Client: What surface of the target, an AAA-ATPase, does this nanobody cover?

Consultant: It lies across a helical face and the neighbouring strand and loops, where charged and hydrophobic side chains mix. The structures and binding outcomes here are all in silico predictions, not measurements.

Client: I number each chain sequentially, without an antibody scheme.

The target is: MGAVTLVGDRQTGKTHGLLAVAVADAIRGRRVVYQAQTLTVAYDHMRDVAEMIPETLIRRVSRTNGKYRIELFNGGVVWFRSHGQEALPASRRIDTYLLDDWASSWVPKAASAAEFLYVAQMAEDA

The starting nanobody is: QVQLVESGGGSVQAGGSLRLSCAASGNTSSIKSMGWFRQAPGKEREGVAALSRRYGSTYYADSVKGRFTVSLDNAKNTVYLQMNSLKPEDTALYYCAASFLPPGRSLDWDDVADYWGQGTQVTVSA

Co-folded model of the target and the binder:
Amino acid sequence: MGAVTLVGDRQTGKTHGLLAVAVADAIRGRRVVYQAQTLTVAYDHMRDVAEMIPETLIRRVSRTNGKYRIELFNGGVVWFRSHGQEALPASRRIDTYLLDDWASSWVPKAASAAEFLYVAQMAEDA
Amino acid sequence: QVQLVESGGGSVQAGGSLRLSCAASGNTSSIKSMGWFRQAPGKEREGVAALSRRYGSTYYADSVKGRFTVSLDNAKNTVYLQMNSLKPEDTALYYCAASFLPPGRSLDWDDVADYWGQGTQVTVSA
């Protein structure tokens, strides 16, 4: 598992960096989870990611049963979750896991099982 | 806040035409898509047509392709549904919807719509 930690003060572009990874990986057909502090913040960034992906690549956007996601025709997908939500079912392989505004030294089980893990933290939390 | 107001519904003989309008008011700048849904008595609500505000792309249910046309007047913030060659099966309550997300090619995005109109009745008699 490859892990990258983005450290910096608020407004240093850490979130934008995570969203850029989400877009790039989804376009390459990968399964991505983006996890924000709250579901409201996760939805705001779902809107951001949807704007960064060419519309012609998007098969479906969905909020069904609180499982916010953008699905692409090539099989790529980005799920948008809050810190308090349980991870996706274990039977779903996640290629890239993005933890935004993460203050803890531990990571969720699903995040540690991903092929790549990106964690954004404030400098004082690192 | 966005408000959506439908108009143009009514009764028509089979083979006839109707034009529905949906005027959007309020803070509409973040709306990325608008569309039309319908619900006949005893049936689930289904997507009819959707339009991307950014790209002007349009999407239609198979049951209405070639007969219905969705269009947008940006100056009036109004989306239209031109319904030609109407059939009794088109009888339904028609809803306008708007979303902060692109429509995708799937017309099952009603769970991601951020705003709904109150609906306008269309009745097509044999």

In the binder's CDR3, D114 hydrogen-bonds to target Y43 and forms a salt bridge with target R63. Is D114W tolerated without loss of affinity?

Consultant: No, predicted affinity falls, and the variant has no reliable pose. Tryptophan adds bulk and removes the charge that pairs with R63, which probably explains the loss.

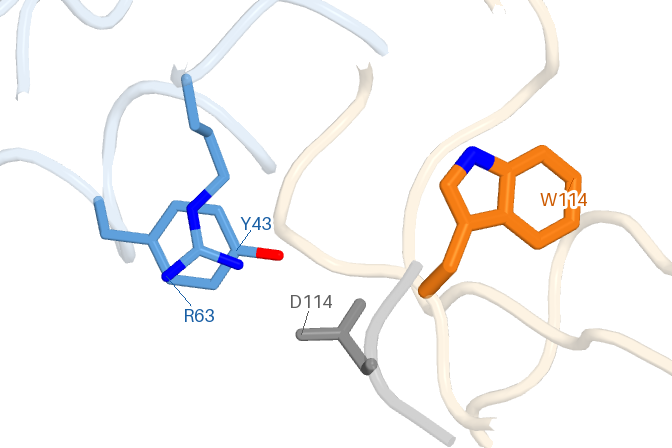
D114W overlaid on the earlier pose near target Y43 and R63, with the old side chain gray, the new one orange and target residues blue. The close-ups each come from a single predicted structure, whose polar contacts are dashed; a bond that most other predictions lack is treated as absent in the text.

Client: Binder R54, in CDR2, hydrogen-bonds to the backbone of target E51. How does R54T compare with the working design?

Consultant: It is predicted to bind comparably. Threonine makes no lasting contact, so that hydrogen bond seems dispensable. The starting sequence stays.

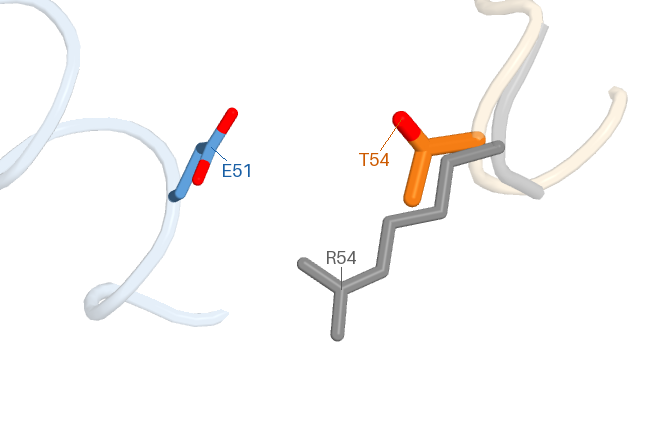
R54T beside target E51.

Client: Binder L101 rests against target Y43, M46, R47 and V61, while binder D111 hydrogen-bonds to target S62 and T64. Would you expect L101R/D111E to destabilise the complex?

Consultant: Yes, the model suggests so, and the pose becomes uncertain. Arginine brings charge into a largely hydrophobic patch, and the longer glutamate may overshoot its partners. Either mutation could be responsible.

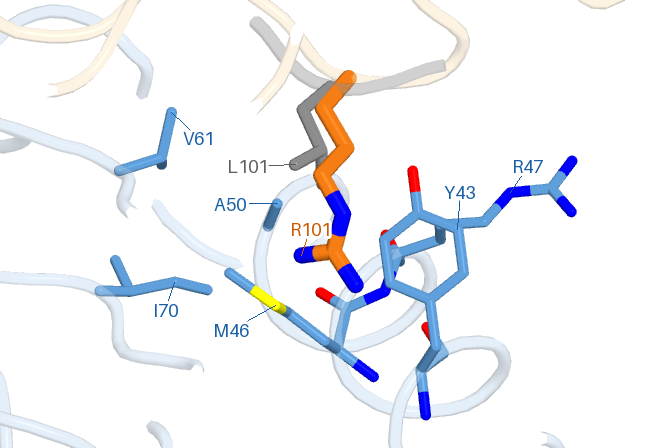
L101R overlaid on the earlier pose among target Y43, M46, R47, A50, V61 and I70.

Client: Binder S30, in CDR1, only grazes target R47. With S30M, is binding predicted to drop?

Consultant: Yes, it is predicted to drop, with no dependable pose. So faint an original contact doesn't explain why.

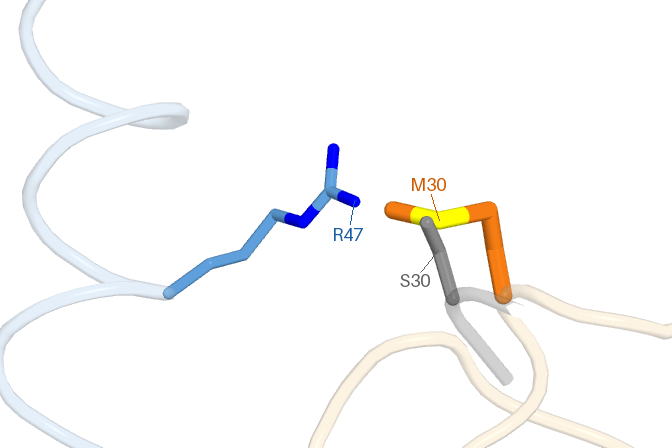
S30M near target R47.

Client: Binder Y55, in CDR2, lies against target E55. Is Y55R tolerated?

Consultant: No, computed affinity declines and the binder's placement is unclear. Arginine looks a natural partner for glutamate, but the flat ring may supply packing that a flexible chain cannot.

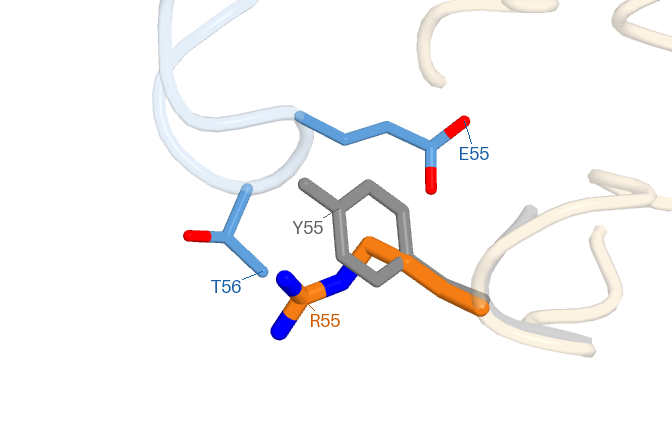
Y55R near target E55 and T56.

Client: Binder P102, in CDR3, touches target A50 and E55. How does the binder compare after P102I?

Consultant: It is predicted to bind worse than the working design, and no convincing pose emerges. Proline restricts the backbone, so it may hold the loop in a shape that isoleucine doesn't maintain.

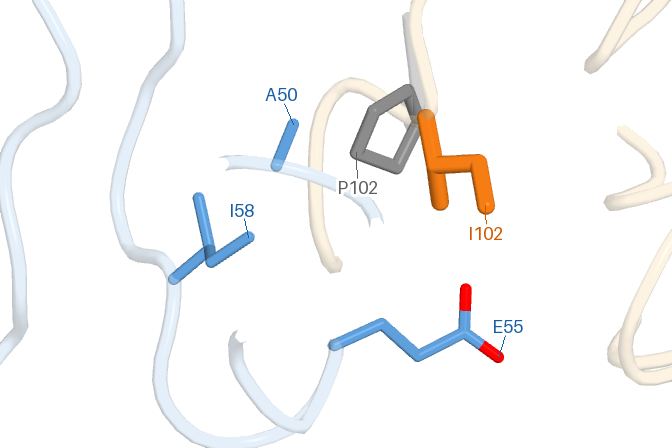
P102I near target A50, E55 and I58.

Client: Back to binder L101, against target Y43, M46, R47 and V61. Would L101F destabilise the complex?

Consultant: No, the complex is predicted to be more stable. Phenylalanine keeps all four partners and reaches target A50, probably filling the patch more completely. Binder D111 gains contacts with target S62 and R63, while binder R54 and S106 lose hydrogen bonds to the target backbone. This variant becomes the working design.

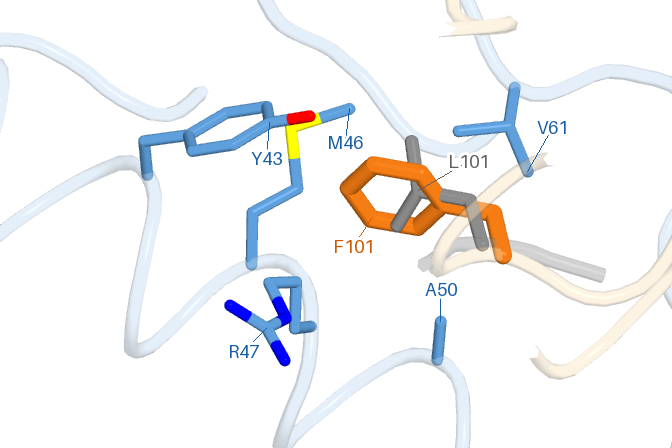
L101F among target Y43, M46, R47, A50 and V61.

Client: Binder S52, in CDR2, hydrogen-bonds to target E55. Assume S52R is introduced. Does predicted binding drop?

Consultant: Yes, sharply, and the pose is unresolved. Despite its complementary charge, arginine is probably too long for a spot where a small hydroxyl already reaches E55.

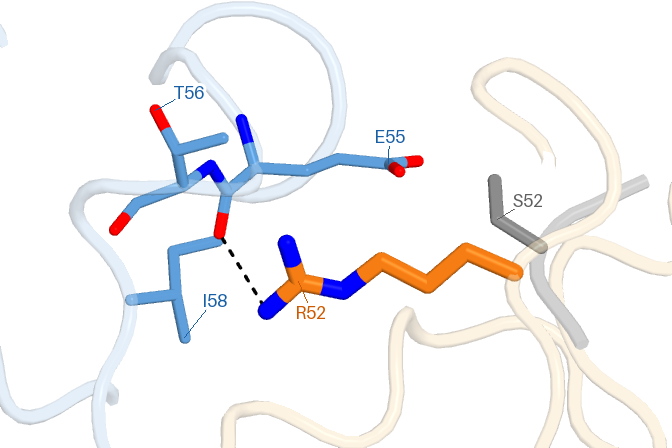
S52R near target E55, T56 and I58.

Client: Binder S57 just brushes target E55. Can it take S57K without losing affinity?

Consultant: Yes, predicted affinity is about unchanged. The lysine finds no consistent partner and may simply face solvent. It isn't carried forward.

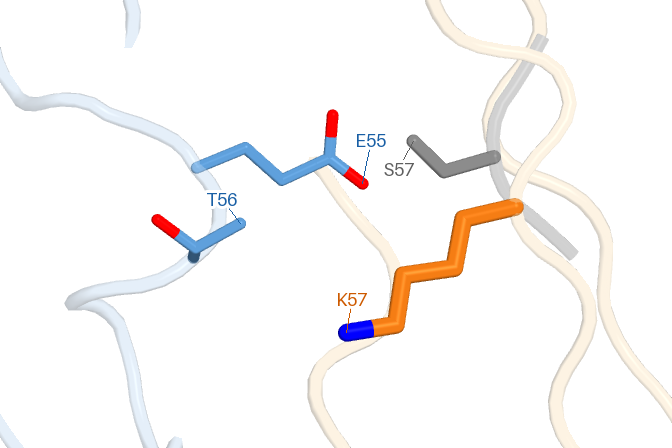
S57K near target E55 and T56.

Client: Binder Y59 lightly touches target E55, and binder F101 sits against target Y43, M46, R47, A50 and V61. How does Y59L/F101H compare?

Consultant: Modelled binding is far worse, without a trustworthy pose. Histidine is smaller and more polar than phenylalanine, plausibly a poor match for that patch. Leucine also removes a ring and hydroxyl near E55, so the blame can't be assigned.

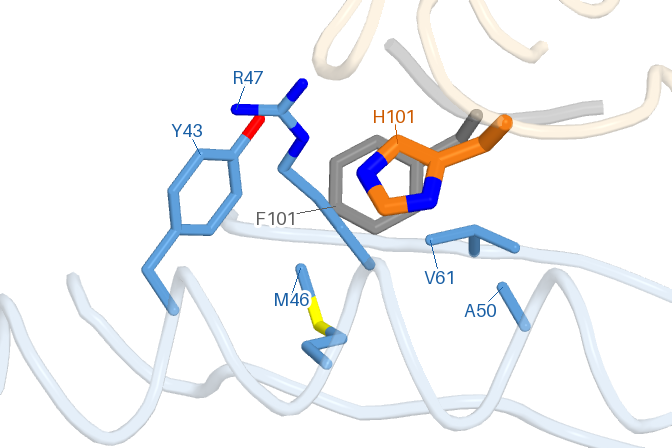
F101H among target Y43, M46, R47, A50 and V61.

Client: Binder F100 leans on target R47. Would you expect F100Q to destabilise the complex?

Consultant: No, predicted stability stays about level. Glutamine still lies along R47, suggesting that a ring is optional here, though binder D114 loses its hydrogen bond to target Y43. The working design keeps F100.

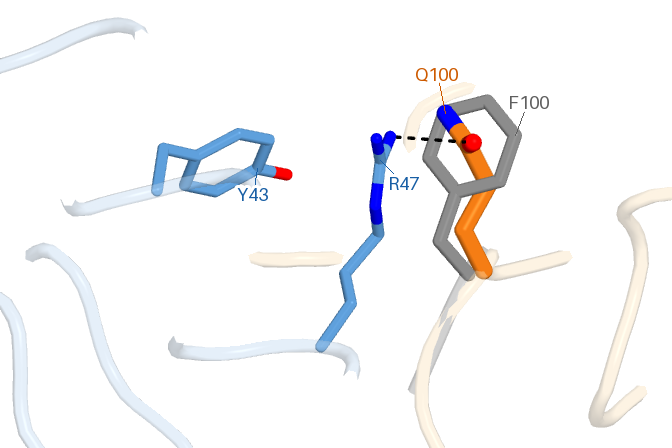
F100Q near target Y43 and R47.

Client: Take binder S52, bonded to target E55, together with binder F100, against target R47. Is S52T/F100Y predicted to lower binding?

Consultant: No, it is predicted to hold steady. Threonine keeps the hydrogen bond and adds packing on E55, binder S57 also bonds to E55, and tyrosine still meets R47. Both mutations largely preserve the original chemistry, which may be why little changes. Neither is kept.

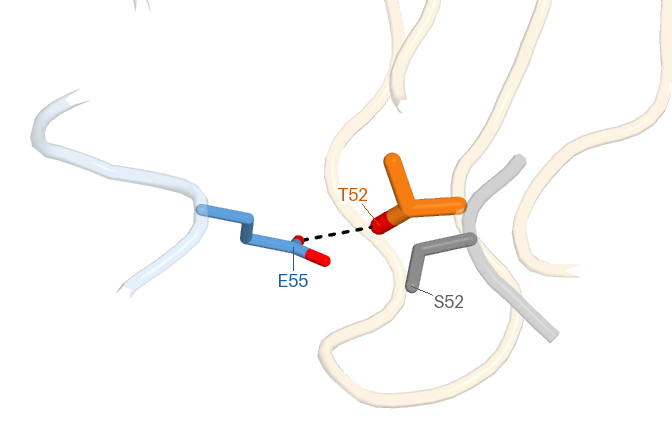
S52T beside target E55.

Client: Binder R105 contacts target F73, and binder D114 pairs with target Y43 and R63. Is R105P/D114E tolerated?

Consultant: Yes, and predicted affinity even improves. Proline still contacts F73, and glutamate keeps the R63 salt bridge, though not the Y43 hydrogen bond in this model. Proline may stiffen the loop, or the longer acid may reach R63 more comfortably, but their effects can't be separated. Both join the working design.

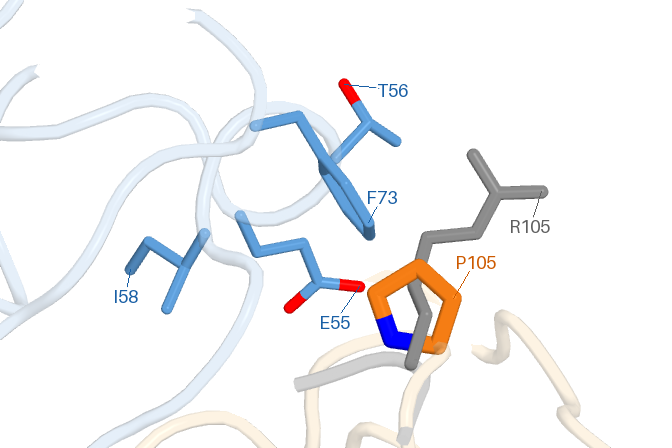
R105P near target E55, T56, I58 and F73.

Client: Binder I31 has no persistent target contact, while binder P105 rests on target F73. How does I31D/P105D compare?

Consultant: It is predicted to bind far worse, with no clear pose. Aspartate offers little nonpolar surface to F73, unlike proline or arginine's long stem. Replacing I31 could also disturb CDR1, so the cause remains open.

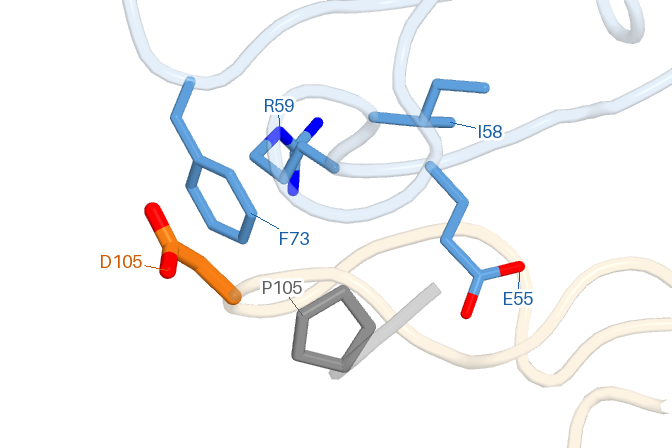
P105D overlaid on the earlier pose near target E55, I58, R59 and F73.

Client: Binder K32, in CDR1, lies against target E51. Would K32Y destabilise the complex?

Consultant: No, the model has it greatly stabilised. Tyrosine turns to target E55, both packing against it and hydrogen-bonding to it. Binder R54 now packs against target E51, and binder P102 gains target I58 and V61, although binder S106 loses a hydrogen bond to the target R59 backbone. The ring and hydroxyl probably help both CDR2 and CDR3 settle against the target. The mutation is kept.

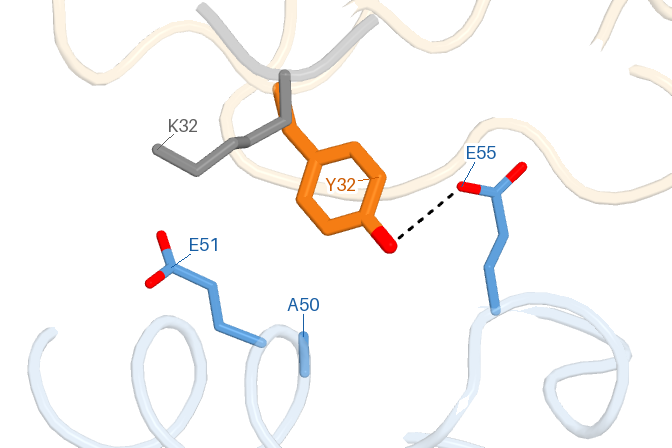
K32Y near target A50, E51 and E55.

Client: Which design comes out best overall?

Consultant: The one carrying K32Y/L101F/R105P/D114E. It is predicted to bind far better than the start, with a confidently modelled interface.

Its sequence is: QVQLVESGGGSVQAGGSLRLSCAASGNTSSIYSMGWFRQAPGKEREGVAALSRRYGSTYYADSVKGRFTVSLDNAKNTVYLQMNSLKPEDTALYYCAASFFPPGPSLDWDDVAEYWGQGTQVTVSA

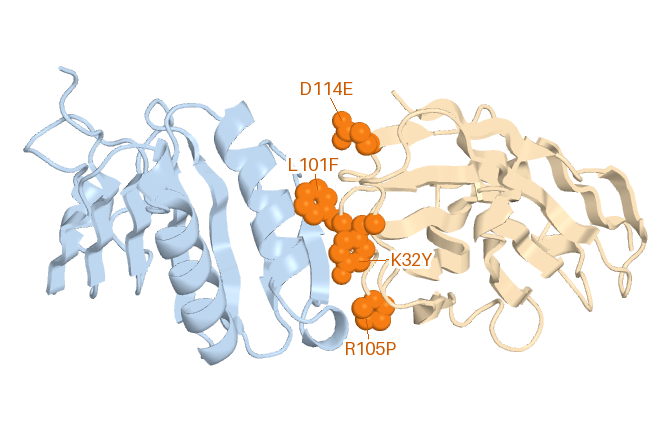
The whole final complex, with the target pale blue, the binder pale orange and side chains that differ from the start as orange spheres.

Client: What does this target want from a binder?

Consultant: The predictions favor a large hydrophobic ring at binder position 101, covering target Y43, M46, R47, A50 and V61, with proline beside it at 102. Around target E55 they favor neutral, hydroxyl-bearing side chains: binder Y32, a small residue at 52 and Y59 hydrogen-bond to it, while binder Y55 packs alongside.

Along the strand and loop, the preferred design has acids at binder 108 and 114 pairing with target R60 and R63, and binder D111 bonding to target S62 and T64. Binder V112 and P105 supply nonpolar contact with target V61 and F73 respectively. Binder positions 54, 57 and 100 appear more forgiving.

The predictions argue against arginine at binder 52 or 55, tryptophan at 114, isoleucine at 102 and methionine at 30. Polar or charged residues at 101 and aspartate at 105 also look unfavorable, though that evidence comes only from paired mutations.